Client: The target is PTS sugar transporter subunit IIA from Bacillaceae: MMKRKKAQVCIHSPISGEIIPLDSVPDPVFSRKVFGEGLAIIPVNGDIYAPITGTVLQISEAKHSIAIMTEEGLEVLLQLGLETEELNGEGFHILVKPGEKIHARDHIGIFNLSILEERGKEIISVLVFPNLEDKDGEIMVKGFGEVRAGLEIASINYDNK

The starting nanobody, numbered sequentially, is: QVQLVESGGGLVQAGGSLRLSCAASGFTSDPYAMYWYRQAPGKEREWVAAIYVVIDVTRYADSVKGRFTISRDNAKNTVYLQMNSLKPEDTAVYYCNVRVLESRAGLQFYWGQGTQVTVSA

Predicted starting complex, target first:
């Protein structure tokens, strides 16, 4: 028997909008992949859906970031907009809490794009996988461009040891 | 400011045990995960163990399963790595890593300075 098995998981777009490469995000922390591989979304509306089935690890105090872990131990981070901490939660309504189990495509929150833009905040949002390298994993993006939330946009292959 | 201080490293004979500690302070938000990594001379840093605070789950690299145990003391914000049945291939600098979902930048990684573990044959 081989010592390792590959696991594959499908990633669904958490937000309706345009899928773009992480390299294109105007924030060097993300564009240089400091927190790992991923992709970005330019939203057309603010409805947020679970990108994957898992358990909520944490929601930031400012409600702009959500961390999730799959049963297999894959970590997923969704960050809503850039530098949105200064809003102190204004415009963010997260419907889930730490410890809660969620399923892919569940409605998990809303953020108000008009408030972000009015306050001069970048609305580009990012989806990153901070422990993928630890799992010898890779992202297979199915394509860039416009999608509706819930569409399968990528798959992740990794060692499920 | 966030500070991570590892301790408990040292020299031990194969088959022996050590307990590493990582004292964490200065966080404005509670960590969601705490990790141990290790790096042997001339090799890439590798993941060893993780504890996920809210969901109370531990995970281990295959090379240490059954020998190492990660735990934490919430009251002291300290994470431990109990290392039993040590082998010479466990020789490395062991690093504490803490992950926090902070408001400003979202995910932040904090690293300790490391503690040396040397396992003699």
């Amino acid at each position: 028997m081989m010592k390792r098995k590959k696991a594959q998981v499908c990633i669904h777009s958490p937000i309706s909008g345009e899928i773009i490469p992480l390299d294109s995000v105007p924030d060097p922390v993300f564009s240089r992949k400091v927190f790992g591989e991923g992709l970005a979304i330019i939203p057309v509306n603010g409805d947020i859906y679970a990108p994957i089935t898992g358990t909520v690890l944490q929601i930031s105090e400012a409600k702009h970031s959500i961390a999730i872990m799959t049963e297999e131990g894959l970590e997923v981070l969704l960050q809503l907009g850039l530098e949105t901490e200064e809003l102190n939660g204004e415009g963010f309504h997260i419907l889930v809490k730490p410890g809660e189990k969620i399923h892919a495509r569940d409605h998990i929150g809303i953020f108000n794009l008009s408030i972000l833009e009015e306050r001069g905040k970048e609305i580009i949002s990012v989806l990153v996988f901070p422990n993928l390298e630890d799992k010898d994993g890779e992202i297979m993006v199915k394509g860039f461009g416009e999608v509706r939330a819930g569409l399968e946009i990528a798959s992740i292959n990794y060692d499920n040891k | 400011q966030v500070q991570l201080v590892e301790s408990g490293g040292g020299l031990v004979q194969a088959g022996g045990s050590l307990r590493l500690s990582c004292a964490a302070s200065g966080f404005t938000s509670d960590p969601y995960a705490m990790y141990w990594y290790r790096q042997a001379p001339g090799k890439e840093r590798e993941w060893v163990a993780a504890i996920y605070v809210v969901i109370d789950v531990t995970r281990y690299a295959d090379s240490v399963k059954g020998r190492f145990t990660i735990s934490r003391d919430n009251a002291k914000n300290t994470v431990y790595l109990q290392m039993n049945s040590l082998k010479p291939e466990d020789t490395a600098v062991y690093y504490c890593n803490v992950r926090v979902l902070e408001s400003r930048a979202g995910l932040q990684f904090y690293w300790g300075q490391g503690t040396q573990v040397t396992v003699s044959a």

Consultant: Every structure and outcome here is computed, with no affinity measured.

Client: The first design combines binder mutations P31N, Y52M and V54F. P31 grazes target Q58, V54 rests on target P98, and Y52 lies against target L57 and M69 while hydrogen bonding to E75. Is affinity likely to rise or fall?

Consultant: It is predicted to fall sharply, and no reliable pose emerges. Losing the tyrosine's hydrogen bond may contribute, but the three mutations cannot be separated.

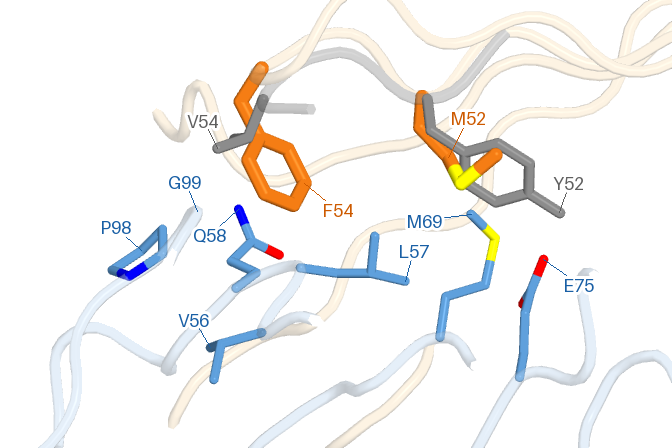
Y52M and V54F overlaid on the parent's pose near target L57, M69, E75 and P98, with old side chains gray, new ones orange and target residues blue. Dashes in these pictures mark polar contacts in a single prediction; only those that persist from model to model count as bonds in the text.

Client: R104N changes a CDR3 arginine that only brushes target E85. Is the variant tighter or looser than the parent?

Consultant: Tighter, by prediction, so it becomes the parent. N104 is just as peripheral. Elsewhere, binder Y32 reaches target A67 and binder R99 hydrogen bonds to the target's P130 backbone, while binder L107 leaves P130. The benefit may be indirect, through how the loop settles.

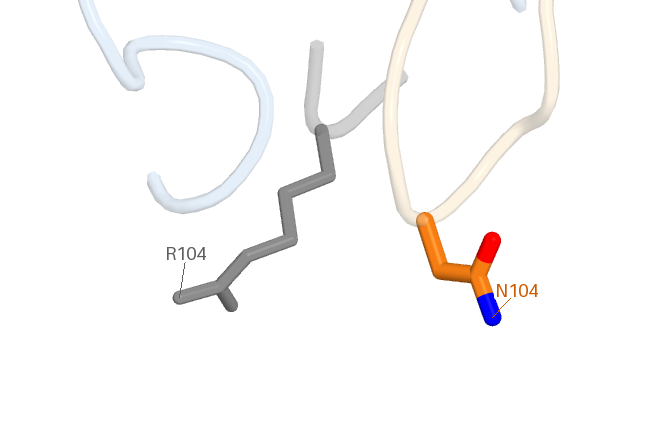
R104N, with the old binder overlaid on the new pose and no target residue close enough to draw.

Client: Q108 in CDR3 hardly meets target F35. How does Q108R stack up?

Consultant: Behind the parent in predicted binding. Arginine makes equally little contact with F35, so the contacts don't explain the drop.

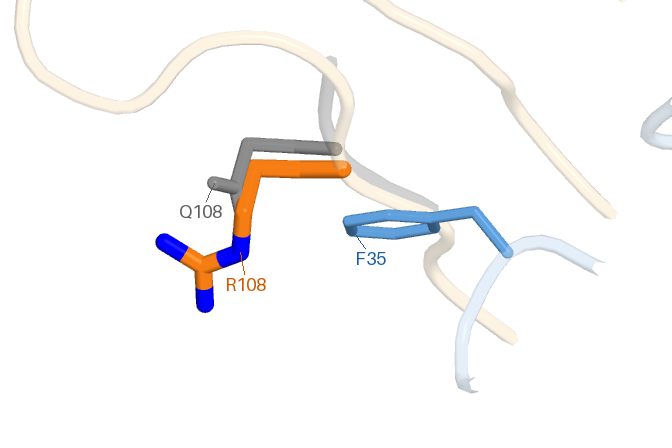
Q108R beside target F35.

Client: Next are Y52F and R59Y in CDR2. Y52 bonds to target E75, and R59 lies along target E72 and G73, bonding to the E71 and E72 backbone. Does affinity gain or lose?

Consultant: A large loss is expected. F52 keeps target L57 and M69 but has no hydroxyl for E75. Y59 adds packing on M69 and keeps the backbone bond to E71, but not to E72. Lost polar contacts are a plausible cause, though neither mutation is isolated.

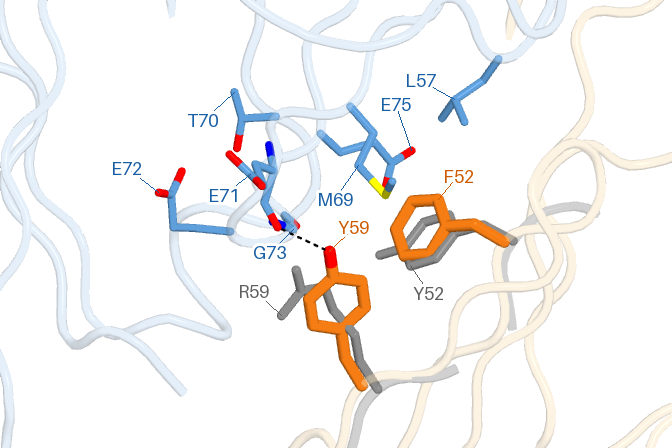
Y52F and R59Y near target L57, M69, E71, E72 and E75.

Client: What about Y35W, R99Q and S103A? Binder Y35 hydrogen bonds to target E75, R99 forms a salt bridge with it, and S103 touches target E61. Tighter or looser?

Consultant: Looser in the prediction, with a different pose. W35 and A103 find no stable contact, and Q99 lies against target F35. Removing two partners of E75 together may unsettle the original arrangement.

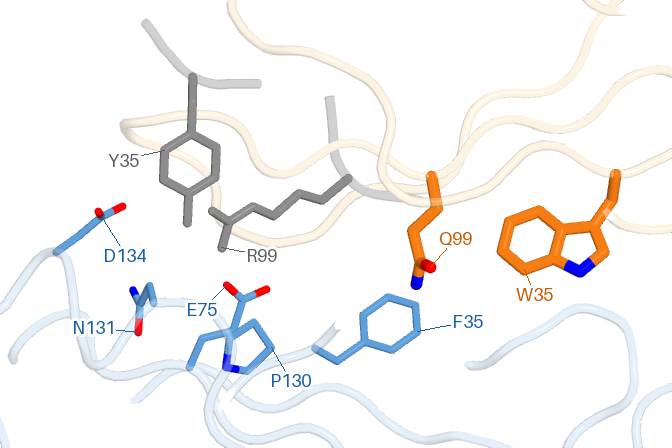
Y35W and R99Q near target F35, E75 and D134.

Client: Y52T alone replaces the tyrosine that spans target L57, M69 and E75. Where does it stand against the parent?

Consultant: Far behind in modelled binding. Threonine still touches L57 and M69 but loses E75, and binder R59 and R99 lose backbone bonds to the target. This site seems to need a hydroxyl with tyrosine's reach, which methionine and phenylalanine also lack.

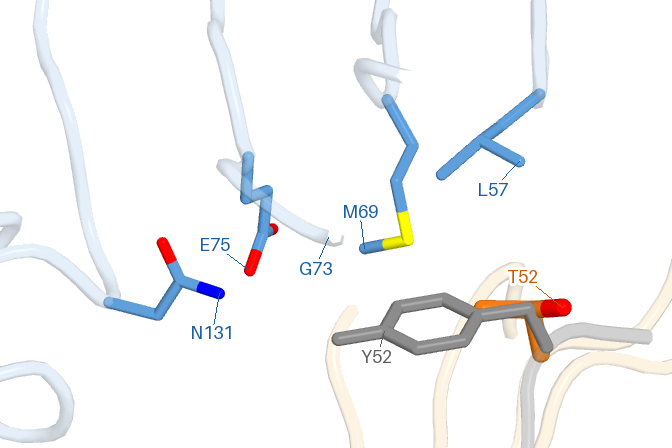
Y52T near target L57, M69 and E75.

Client: L101 in CDR3 nestles among target Q58, I59, S60, S65, I66 and L77, with a backbone bond to Q58. Is L101I likely to gain or lose affinity?

Consultant: Likely neither; predicted affinity holds, and the parent stays. Isoleucine keeps that bond and much of the packing, though it loses I59 and I66, and binder D30 loses its own bond to Q58. A similarly sized hydrophobic side chain apparently suffices.

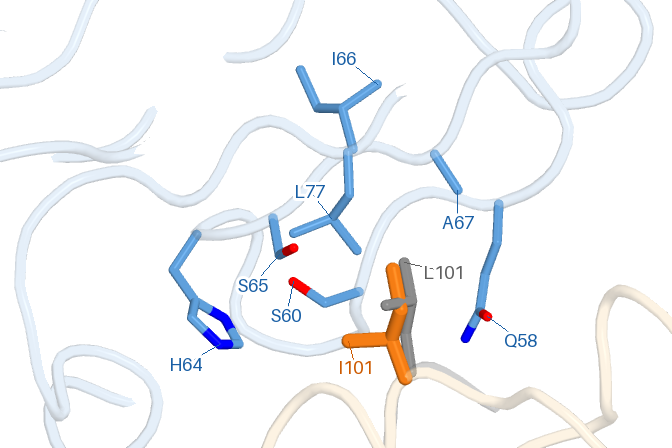
L101I among target Q58, S60, S65, I66 and L77.

Client: Now R59N, L101Y and F109G. R59 holds the target's E71–G73 loop, L101 fills the site by target S65, and F109 leans on target F35 and P130. Tighter or looser?

Consultant: Much looser, as computed, with no dependable pose. Tyrosine may crowd the leucine's site, while glycine removes a ring and asparagine shortens the reach. Any of them could be responsible.

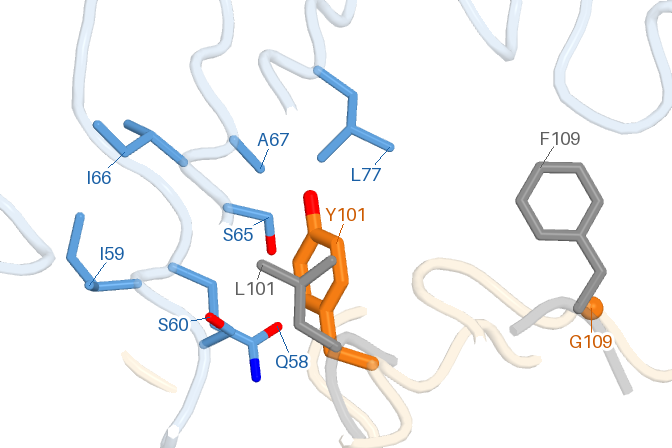
L101Y and F109G, with target Q58, S60, S65 and L77 drawn.

Client: F109Y just adds a hydroxyl to the ring against target F35 and P130. How does it compare?

Consultant: Its predicted binding trails far behind. Y109 keeps F35 and hydrogen bonds to the P130 backbone, but stops packing on P130. Binder R99 loses its bond to that backbone, and L101 loses target I59. The hydroxyl may disrupt a snug nonpolar fit, costing more than its new bond returns.

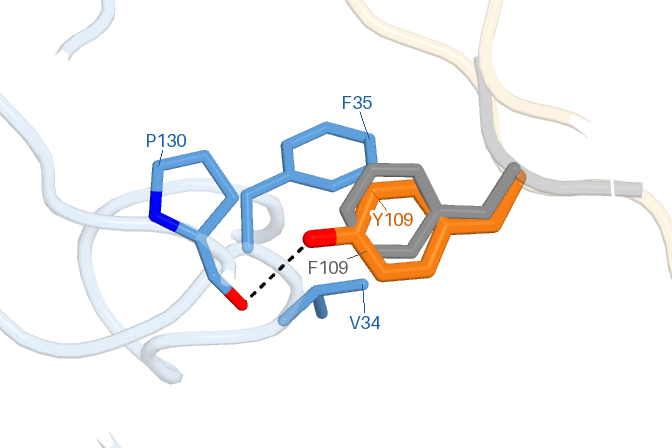
F109Y beside target V34, F35 and P130.

Client: V57T and V100T replace binder valines that only skim target M69 and Q58, respectively. Gain or loss?

Consultant: A predicted gain, making this the parent. T57 has no lasting contact, T100 still skims Q58, and binder W47 loses target K161. The contacts don't account for it. Threonine resembles valine in shape and may suit these marginal positions by being more polar.

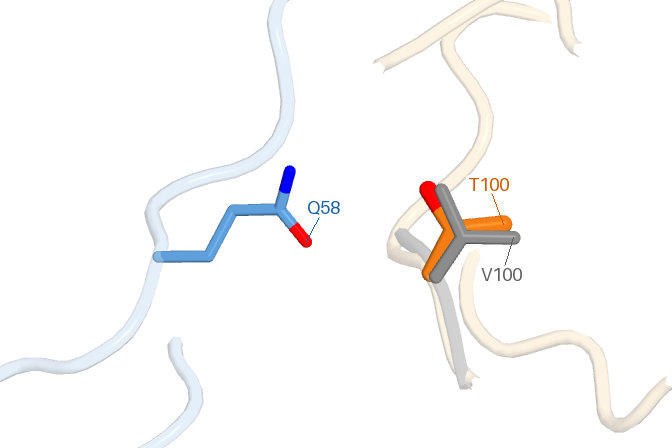
V100T beside target Q58.

Client: In this parent, Y32 of CDR1 covers target L57, Q58 and A67 and hydrogen bonds to E75. Is Y32V tighter or looser?

Consultant: Far looser, the prediction says. Valine keeps L57 and Q58 but reaches neither A67 nor E75. Binder L101 also loses its Q58 bond and its packing on I66 and L77, suggesting that the tyrosine both binds the target and supports CDR3.

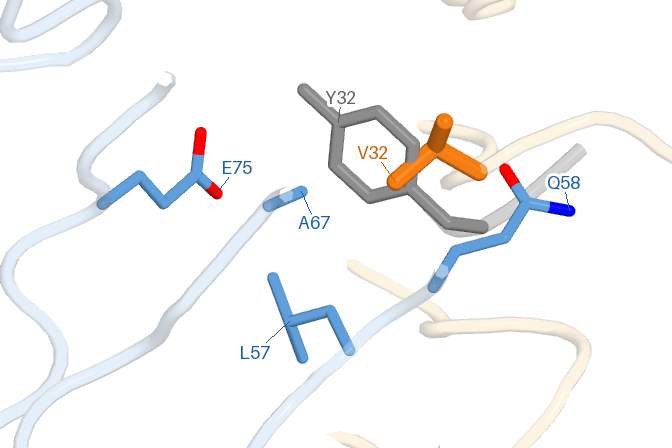
Y32V near target L57, Q58, A67 and E75.

Client: Y32F and L101D change that same tyrosine and the leucine packed around target S65. How do they stack up?

Consultant: Far behind in computed binding, and the pose shifts. F32 touches only target Q58, while D101 trades the leucine's contacts for a hydrogen bond to S65. Both the missing hydroxyl and a charge in a site suited to leucine are plausible costs.

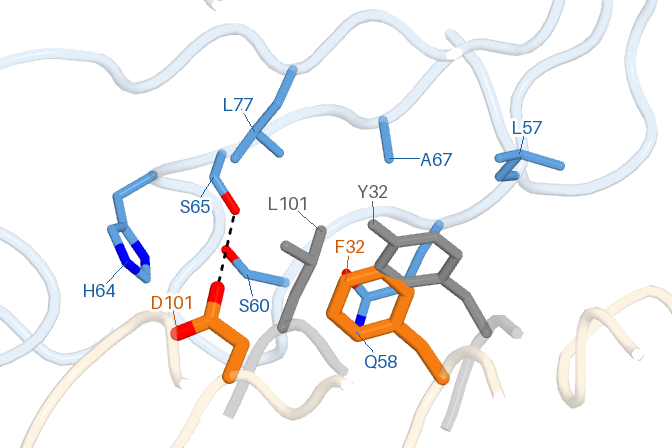
Y32F and L101D near target L57, Q58, S65 and L77.

Client: Consider D30T, S103Y and F109V. D30 has a backbone bond to target Q58, S103 touches target E61, and F109 contacts target F35 and P130. Does affinity rise or fall?

Consultant: It is expected to hold, so the parent stays. In a shifted pose, T30 barely meets Q58, Y103 grazes target E85, and V109 keeps only F35. Binder R99 loses its salt bridge, but new CDR2 packing on target Q58, M69 and P98 may compensate.

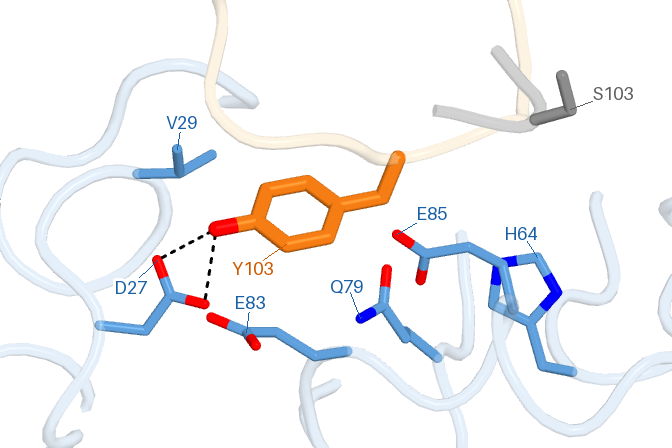
S103Y near target H64, Q79 and E85, with the old binder overlaid on the new pose.

Client: And S29R, Y35F and R99N? S29 sits at the fringe of target Q58 and E61, while binder Y35 and R99 both engage target E75. Tighter or looser?

Consultant: Much looser by prediction, in a different pose. R29 pairs with target D134, binder F35 has no persistent contact, and N99 rests on the target's F35. Again, stripping two partners from E75 accompanies a changed pose, which suggests they help position the binder.

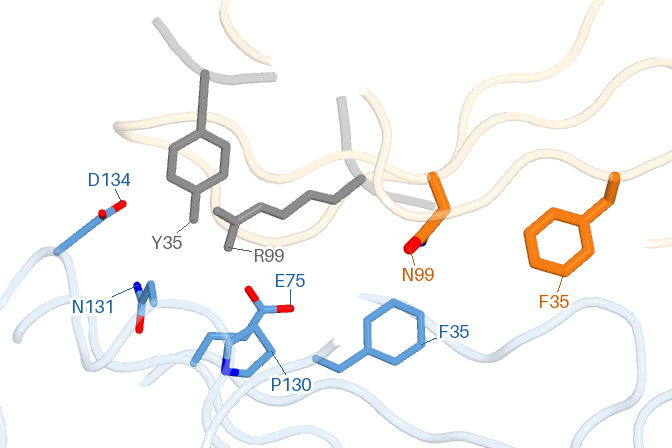
Y35F and R99N near target F35, E75 and D134.

Client: How do S29K, I55P and E102K compare with the parent? S29 brushes target Q58 and E61, binder I55 contacts target T55 and L57, and E102 hardly touches target H64.

Consultant: They come out ahead in predicted binding and are kept. K29 forms a salt bridge with E61, K102 lies against Q58 and E61, and P55 retains only T55. Adding positive charge and removing a negative one near E61 plausibly helps, though no mutation can be credited alone.

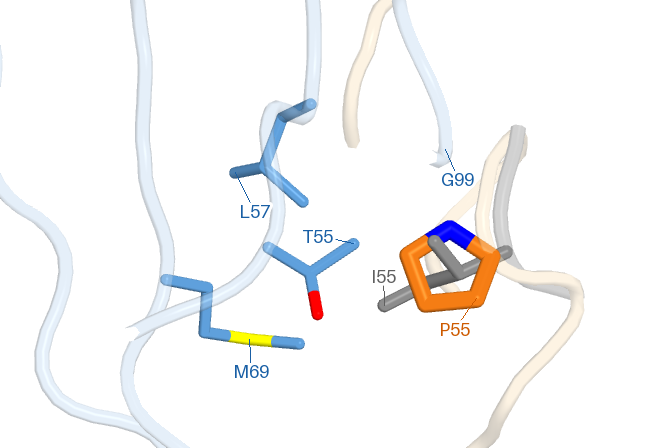
I55P near target T55, L57 and M69.

Client: Which design is best overall?

Consultant: That one, carrying S29K, I55P, V57T, V100T, E102K and R104N. It is predicted to bind far better than the start, with a confidently modelled interface: QVQLVESGGGLVQAGGSLRLSCAASGFTKDPYAMYWYRQAPGKEREWVAAIYVVPDTTRYADSVKGRFTISRDNAKNTVYLQMNSLKPEDTAVYYCNVRTLKSNAGLQFYWGQGTQVTVSA

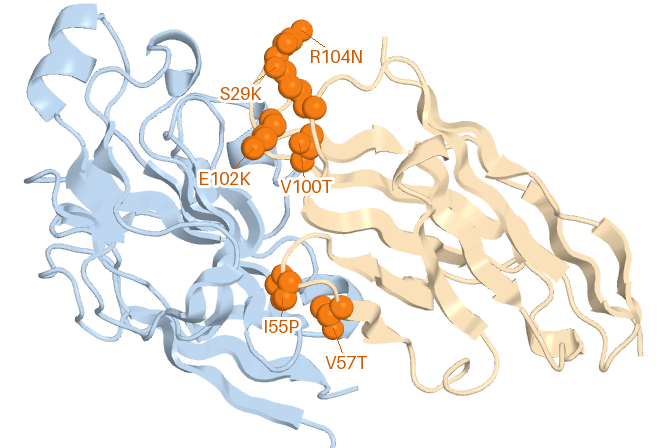
The whole final complex, with the target pale blue, the binder pale orange and side chains that differ from the start as orange spheres.

Client: What does this target want from a binder?

Consultant: The predictions favor surrounding target E75 with binder Y32, Y35, Y52 and R99. The evidence is clearest for Y32 and Y52, whose rings also cover target L57. They favor leucine or isoleucine at binder 101, by target Q58 and S65, and a nonpolar residue at 109 against target F35, with phenylalanine retained. Binder R59 along target E71–G73 and framework Y37 and W47 at target D134 also contribute contacts, though their importance is not isolated.

The predicted gains come from the edges: asparagine at binder 104 and, within combinations, threonines at 57 and 100 and lysines near target E61. The predictions argue against shortening Y32 or Y52, tyrosine at 109 and arginine at 108. Less certainly, they disfavor replacing Y35 and R99 together, or putting a bulky or charged side chain at 101.